# Review of a 72-residue minibinder against a LuxR family transcriptional regulator

The target is a LuxR family transcriptional regulator from *Kluyvera ascorbata*, and the chain used here may be only one domain of it. Proteins of this family typically bind DNA through a helix-turn-helix domain.

Target sequence: MVKSANCLNGQVSIWPNSNMFFTDGLLDMLKSTRAIIIGKGYLFVDFSYYNIKYFLNTDWNARLVSSGLTVVLVTDRYLKALALYFQSINPGIKEVLSSTDGVIVFRRRLEYFLSGRSISTRSYGKINYTELQVLKYLIKGMSVQEIASRTYTTDKRIYNLRSSIERKMGIAIKRML

The site is mostly helical. One helical stretch, from Met20 to Ser32, offers the greasy side chains Phe21, Phe22, Leu26, Leu27 and Met29 alongside the acids Asp24 and Asp28. A second, from Ser99 to Arg107 with Gly102 in a loop, adds Val103, Ile104 and Phe106. Tyr49, Tyr50 and the Asp76 to Tyr78 loop lie at the edge, as does Lys3 on a strand. A binder therefore meets oily ground dotted with charge.

Starting binder: MDVLRRVVAGNPELLASFREALRWYRHGRSDLYQLLAYRAFLRRYGDQMSRRARRRIRREIRRLERRFRRRR

In silico complex, binder last:
């Protein structure tokens, strides 16, 4: 479900439309921003833990990018590592903006990005492909032993990957269930 | 988020919306999320709250957005 509006002299879309506080609040902020959209338009993603169920599906990012809109992920502190992974594999995801930077910094980075300028992003601590596959199994409640069997590796390897995921995301897998 | 809590205390029909905002905010815990919640709540429900409540929320929005006249 996508919420769309005409602002910034163009189309702005937001997905998922599951949280009116993100969607209505961001649209209201964007209407007060003095940047001019260039190109086909923007798709802002509420890339937050609140919406995590939407992002563990393998086709969401390809579907959004196929729209031809410039995709921007707005992350919380828990999903930043995952957002960086998806940006690294999908050139249509042009920017990752953090909600943790404070309002002034967020607005400045948003306005800089909307002006057509690019910001070099360090990707320290991003989730990698193997970690994402393991994360998907762990979230389904699959045991370490079953994951190890399915992925043709050791229990020790899966425990190490689980620890790495938890460190990068800042939250224990058990609390995600 | 205390400002929103006080607003909904006098208007129970807004309680479900406030609880949803808290669930979202609690996981993010950022000034940006607080700002977006205040802007959305005021825009969606401003006509269902008192003038005093609207002024309190607008004051918090201004605080979070920090006008640059306070920097030298």
């Amino acid at each position: 479900m996508v919420k769309s509006a005409n602002c910034l002299n163009g189309q702005v879309s937001i997905w998922p439309n599951s949280n009116m506080f993100f969607t209505d609040g961001l649209l209201d902020m964007l209407k007060s921003t003095r940047a001019i959209i260039i190109g086909k338009g923007y798709l802002f993603v509420d890339f937050s833990y609140y919406n995590i169920k939407y992002f563990l599906n393998t086709d969401w990012n390809a579907r959004l990018v196929s729209s031809g809109l410039t995709v921007v992920l707005v992350t919380d502190r828990y999903l930043k590592a995952l957002a960086l992974y998806f940006q690294s594999i999908n050139p249509g995801i042009k920017e990752v903006l953090s909600s943790t930077d404070g309002v002034i910094v967020f607005r400045r980075r948003l306005e800089y990005f909307l002006s057509g300028r690019s910001i070099s992003t360090r990707s320290y601590g991003k989730i990698n492909y193997t970690e994402l596959q393991v994360l998907k199994y762990l979230i389904k409640g699959m045991s370490v032993q079953e994951i190890a069997s399915r992925t043709y590796t050791t229990d020790k390897r899966i425990y190490n990957l689980r620890s790495s995921i938890e460190r990068k995301m800042g939250i224990a897998i058990k609390r995600m269930l | 988020m205390d400002v929103l809590r006080r607003v909904v205390a006098g208007n129970p029909e807004l309680l479900a919306s406030f609880r949803e905002a808290l669930r979202w905010y609690r996981h993010g815990r950022s000034d940006l999320y607080q700002l977006l919640a205040y802007r959305a709540f005021l825009r969606r429900y401003g006509d269902q709250m008192s003038r005093r409540a609207r002024r309190r929320i607008r004051r918090e929005i201004r605080r979070l957005e920090r006008r640059f006249r306070r920097r030298r």

In the starting model, the binder's helix 2 leaned on target Phe21 and Tyr50, mainly through Trp24. Its helix 3 covered the rest, with Leu32, Leu35 and Leu36 on the oily patches and Arg39, Arg43 and Arg44 facing the acids. All structures and binding outcomes below were computed; none was measured.

1. The first variant carried three mutations: Arg23→Tyr, His27→Leu and Leu32→Tyr. On the binder's helix 2, Arg23 had rested on target Tyr50 and His27 on Tyr49; on helix 3, Leu32 had sat against Ser99 and Phe106. Carrying these mutations, the binder was predicted to be a far weaker binder than the current lead, which stayed in place. The model could not place the variant reliably, so its new contacts are unknown. Swapping Leu32 for a larger, more polar ring may have disturbed an oily contact, but the three changes were not separated.

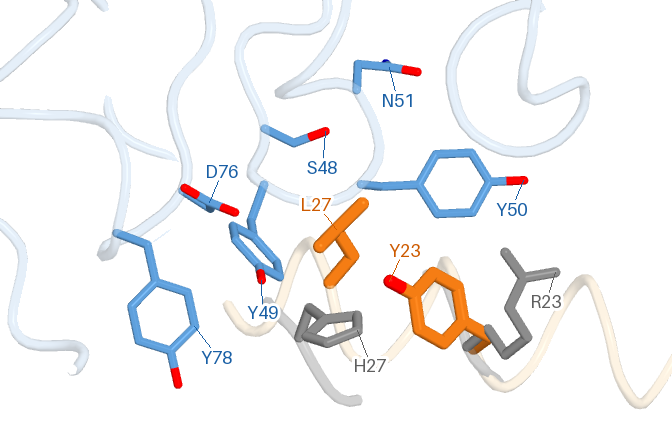
Arg23→Tyr and His27→Leu, with the variant laid onto the earlier pose, showing the old side chains in gray, the new ones in orange, and target residues including Tyr49, Tyr50 and Tyr78 in blue. These views use one predicted model apiece and draw its polar contacts as dashes; the description keeps to bonds found in a majority of the models.

2. The next variant combined Ala40→Phe, Arg44→Asp and Arg71→Asp. Ala40, on helix 3, had touched target Phe21 and Asp24. Arg44, one turn on, had formed a salt bridge with Asp24 and lain against Met20, though close to the like-charged Lys3. Arg71, on helix 4, had no steady contact. The three mutations vs. the current lead (predicted binding): a large advantage to the current lead, which was kept. No dependable pose emerged. Placing an acid near Asp24 would be expected to cause repulsion, though this set alone cannot assign the blame.

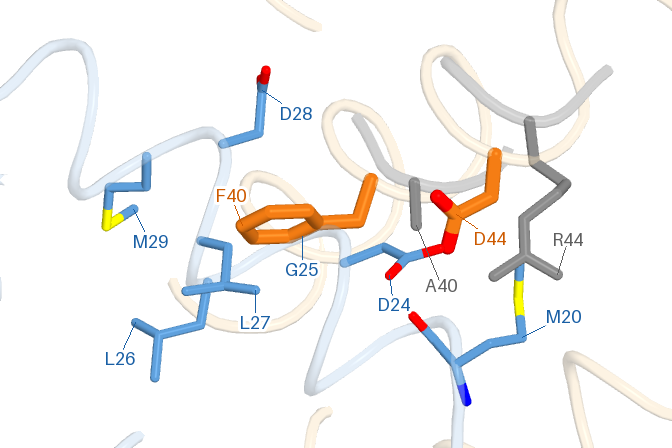
Ala40→Phe and Arg44→Asp, with the variant laid onto the earlier pose, near target Met20, Asp24 and Asp28.

3. Two tyrosines came next, Ala21→Tyr and Ala40→Tyr. Ala21, on helix 2, had touched target Phe21; Ala40 had touched Phe21 and Asp24. As a result of the two mutations, predicted affinity toward the target was plainly lost, and the lead did not change. Tyr21 still met Phe21, and Tyr40 added Met20 to its neighbors. Meanwhile, Trp24 gave up Phe22 and Arg44 gave up its packing on Met20. The added bulk may have pushed these neighbors aside, so new contact at one position was paid for at others.

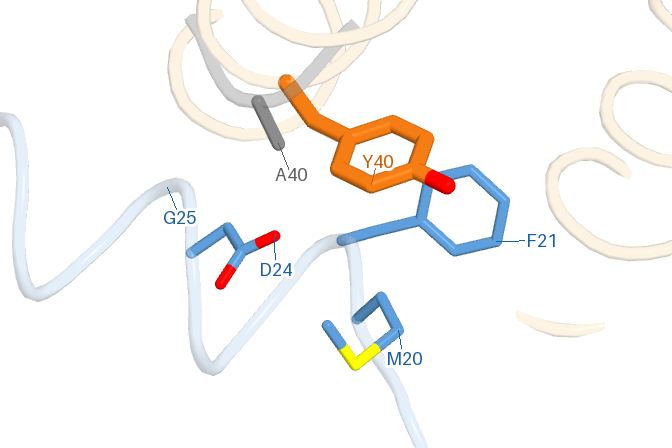
Ala40→Tyr beside target Met20, Phe21, Asp24 and Gly25.

4. This variant joined Arg23→Ile, Ala37→Phe and Ala40→Ile. Arg23 had lain on target Tyr50, Ala37 on Phe21, and Ala40 on Phe21 and Asp24. Carrying these mutations, the binder was expected to attach to the target far less firmly, so the lead stood. Again the model settled on no trustworthy arrangement. Larger side chains at two small helix 3 positions may have crowded the helix against the target, but the set does not show which mutation mattered.

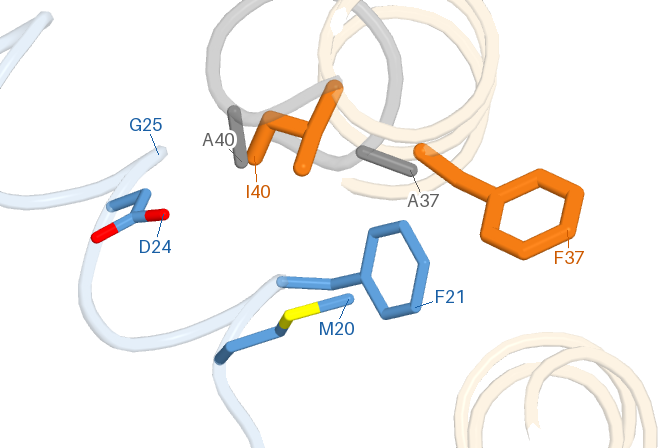
Ala40→Ile and Ala37→Phe near target Met20, Phe21, Asp24 and Gly25.

5. A single mutation followed, Phe68→Ser on helix 4, where the phenylalanine had only grazed target Ile104. What Phe68→Ser did to predicted binding was strengthen it, by a plain margin, and this variant became the current lead. Ser68 made the same slight contact with Ile104, while Ala37 eased away from Phe21. The contacts do not explain the gain; one possibility is that a polar side chain simply suits a largely exposed position better.

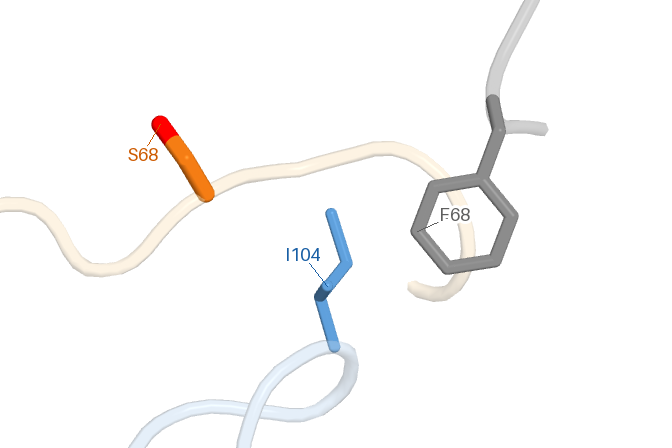
Phe68→Ser near target Ile104, with the old binder laid onto the new pose.

6. Arg44→Asp was now tried alone. In the lead, Arg44 still paired with target Asp24 and packed on Met20, with Lys3 nearby. Carrying Arg44→Asp, the binder was predicted to be a far weaker binder than the current lead, which was retained. The model offered no pose firm enough to read. The likely reason is charge: the mutation removes the partner of Asp24 and puts a second acid in its place, and proximity to Lys3 evidently did not make up for that.

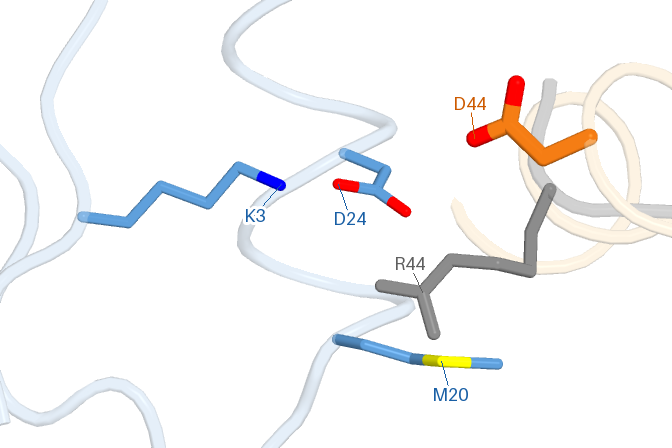
Arg44→Asp near target Lys3, Met20 and Asp24.

7. Three helix 3 positions changed together: Asp31→Gly, Leu36→Gln and Ala37→Asp. Asp31 had brushed target Val103, Leu36 had packed on Phe22 and Gly25, and Ala37 had lightly touched Phe21. The three mutations vs. the current lead (predicted binding): a large advantage to the current lead, which remained. The interface could not be modelled with confidence. Putting polar and charged groups opposite Phe21 and Phe22 probably cost oily contact, although the individual effects are unknown.

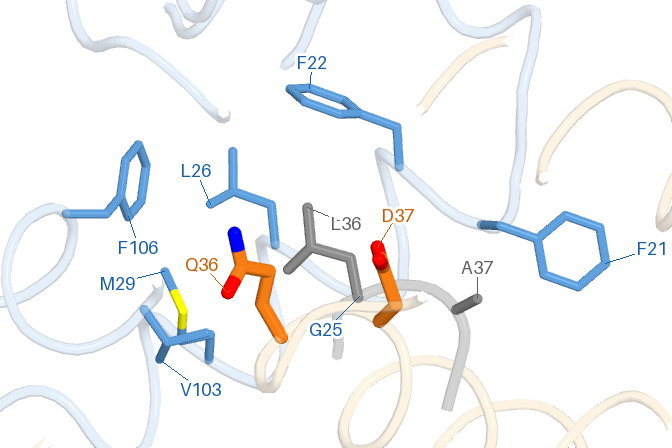
Leu36→Gln and Ala37→Asp, with the variant laid onto the earlier pose, around target Phe21, Phe22, Gly25 and Met29.

8. The next set was Glu20→Ala, Ala37→Ile and Arg39→Tyr. Glu20, on helix 2, had packed on target Phe21 and hydrogen-bonded to Tyr50. Ala37 had grazed Phe21. Arg39 had held Asp28 by a salt bridge and a hydrogen bond to its backbone, touching Met29 and lying near the like-charged Arg107. As a result of the three mutations, predicted affinity toward the target was neither gained nor lost, and the lead was not replaced. Ile37 now packed on Phe21, and Tyr39 lay on Gly25, Asp28 and Met29. Added oily contact may have offset the lost charge pairing.

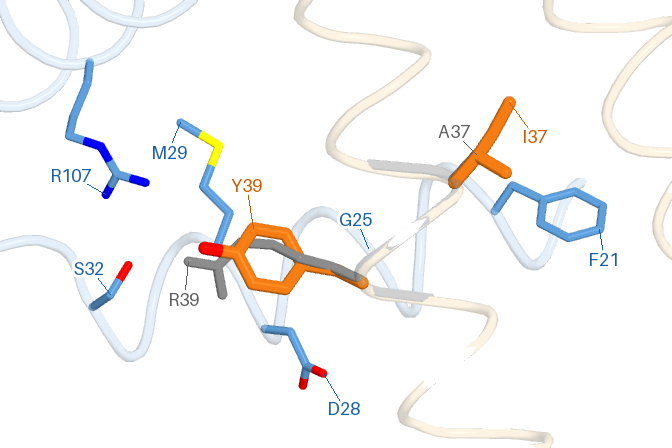
Arg39→Tyr and Ala37→Ile near target Phe21, Asp28, Met29 and Arg107.

9. Helix 2 then took Ser17→Ala, Glu20→Ala and Gly28→Asn. Ser17 had skimmed target Phe21, Glu20 had the contacts just described, and Gly28 had none that lasted. Carrying these mutations, the binder was expected to attach to the target with equal firmness, and the lead was unchanged. Asn28 packed on Asp76 and hydrogen-bonded to Ser99, while Ala20 kept only a light touch on Phe21. New polar contacts may have balanced the lost Glu20 bond to Tyr50.

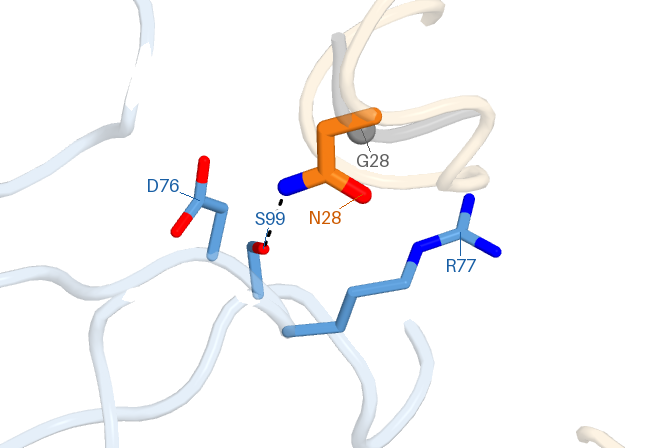
Gly28→Asn near target Asp76, Arg77 and Ser99.

10. Glu20→Ala returned, now with Leu35→Val and Arg72→Gln. Glu20 had still been bonded to target Tyr50; Leu35, on helix 3, had packed on Met29 and Val103; Arg72, near the chain's end, had touched nothing steadily. What the three mutations did to predicted binding was strengthen it, plainly, and the variant became the current lead. Val35 kept Val103 but lost Met29. Phe18 now packed on Phe21, while Trp24 shifted from Asn19 and Phe22 toward Tyr49 and Tyr78. The trimmed side chains may have allowed this resettling, but no single mutation can claim the gain.

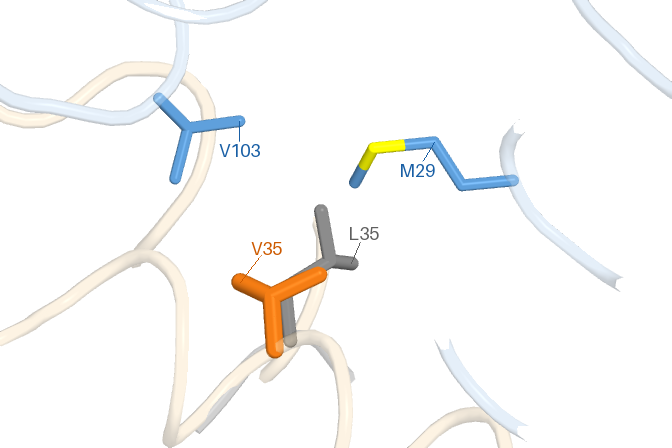
Leu35→Val near target Met29 and Val103.

11. Phe18→Asp, Val35→Ile and Arg71→His were tested together. Phe18 had packed on target Phe21 and Val35 on Val103, while Arg71 had no steady contact. Carrying these mutations, the binder was predicted to be a far weaker binder than the current lead, which held. Asp18 and Ile35 still reached the same target residues, but Leu36 lost Leu26. A charged group against Phe21 is a plausible cause, though not an isolated one.

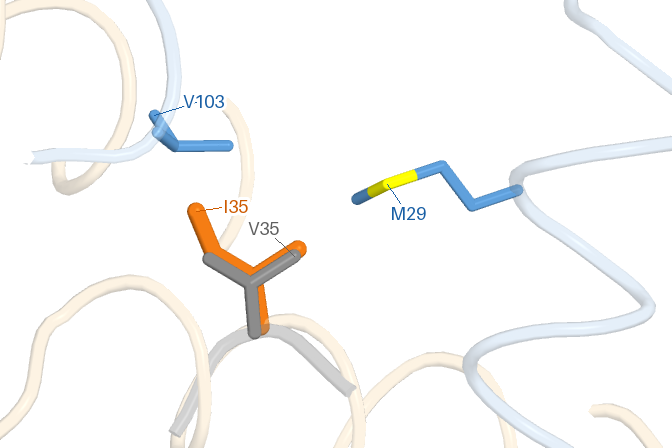
Val35→Ile near target Met29 and Val103.

12. Arg39→Tyr was now made alone. The arginine had paired with target Asp28 and packed on it and Met29, with Arg107 close by. Arg39→Tyr vs. the current lead (predicted binding): a plain advantage to the current lead, which was kept. Tyr39 still packed on Asp28 and Met29, added Gly25, and hydrogen-bonded to Arg107. Since packing survived, the lost salt bridge to Asp28 is the likely cost.

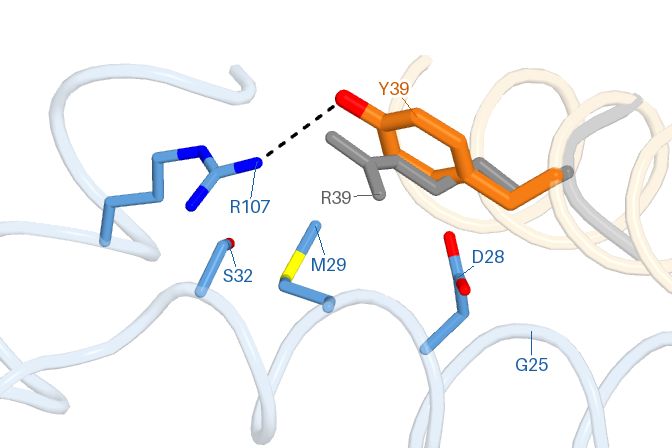
Arg39→Tyr near target Gly25, Asp28, Met29 and Arg107.

13. Phe18→Tyr was paired with Arg69→Leu. Phe18 had packed on target Phe21, and Arg69, on helix 4, had formed a salt bridge with Asp101. As a result of the two mutations, predicted affinity toward the target was plainly gained, and the variant became the current lead. Neither new side chain made a steady contact. Instead, Trp24 returned to Phe21 and Phe22, leaving Tyr49 and Tyr78, and Ala20 met Phe21. That aromatic contact may outweigh the lost salt bridge, but the two mutations were not separated.

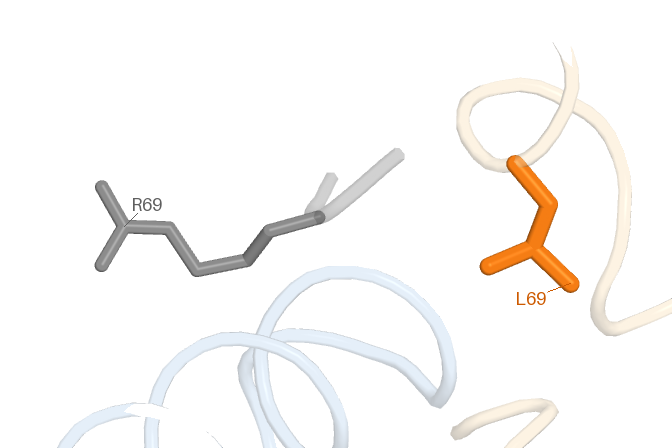
Arg69→Leu, with the old binder laid onto the new pose and no target residue close enough to be drawn.

14. Leu15→Glu, Gly28→Asn and Arg39→Tyr came together. Leu15 and Gly28 had no steady contact; Arg39 had paired with target Asp28, bonded to its backbone, and packed on Gly25 and Met29. Carrying these mutations, the binder was expected to attach to the target far less firmly, and the lead stayed. Asn28 gained a hydrogen bond to Asp76 and Tyr39 one to Arg107, but Ser30 lost its contacts with Ser99 and Thr100. Losing the charge pair with Asp28 probably contributed.

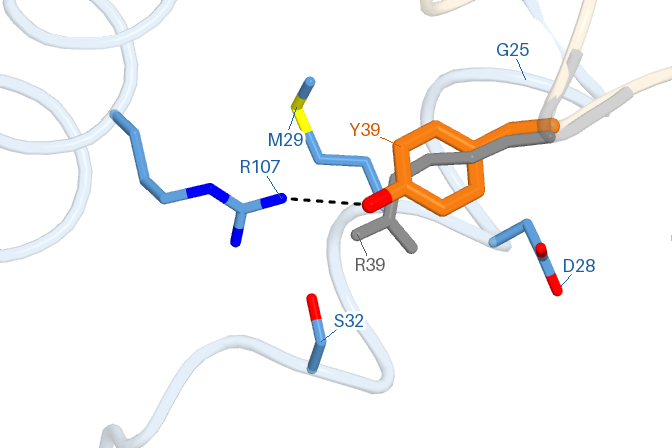
Arg39→Tyr, from the variant with Leu15→Glu and Gly28→Asn, near target Gly25, Asp28, Met29 and Arg107.

15. Last came Arg39→Tyr alone on the newer lead, where the arginine had the same contacts with target Gly25, Asp28 and Met29. What Arg39→Tyr did to predicted binding was weaken it, this time by a large margin, so the lead was unchanged. Tyr39 kept the packing and bonded to Arg107, but the salt bridge was gone. Asp31 also lost its hold on Val103, and Ser30 its contact with Thr100. Removing the positive charge facing Asp28 again looks the likeliest cause.

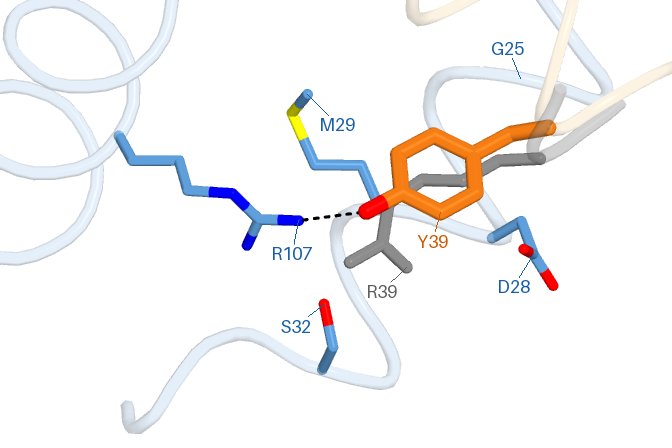
Arg39→Tyr, made alone on the later lead, near target Gly25, Asp28, Met29 and Arg107.

The overall best was therefore the variant from paragraph 13, predicted to bind far more strongly than the starting design. It carries Phe18→Tyr, Glu20→Ala, Leu35→Val, Phe68→Ser, Arg69→Leu and Arg72→Gln.

Final binder: MDVLRRVVAGNPELLASYRAALRWYRHGRSDLYQVLAYRAFLRRYGDQMSRRARRRIRREIRRLERRSLRRQ

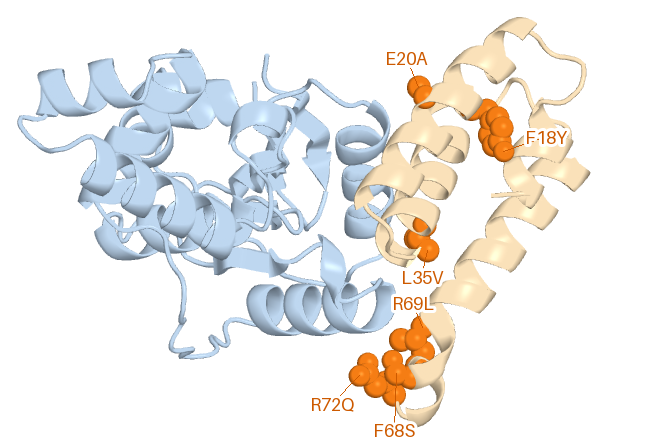
The whole final complex, with the target in pale blue, the binder in pale orange, and the side chains that differ from the start as orange spheres.

What this target wants, as far as the predictions go, is a positively charged, oily helix 3 supported by an aromatic anchor on helix 2. Arg44 facing target Asp24 and Arg39 facing Asp28 have the clearest support. An acid at 44 was predicted to be very costly even alone, and tyrosine at 39 lost both times it was tested alone, tying only alongside Glu20→Ala and Ala37→Ile. Arg43, also paired with Asp24 in the final model, was never varied.

Between the charges, the predictions favor oily side chains: Trp24 on Phe21 and Phe22, Leu32 on Val103 and Phe106, Val35 on Val103, and Leu36 on Gly25 and Met29. Small residues at 21 and 40 fit closely against Phe21. Larger ones at 40 appeared only in losing sets, so caution is sensible, but the fault is unproven. The same doubt covers polar residues at 36 and 37 and an acid at 18.

At the margins, serine at 68 was favored on its own. Alanine at 20, valine at 35 and glutamine at 72 were favored only as a group, as were tyrosine at 18 and leucine at 69. The predictions thus favor keeping the arginines opposite the acids, keeping oily side chains on the oily patches, and judging a new contact by what its neighbors lose.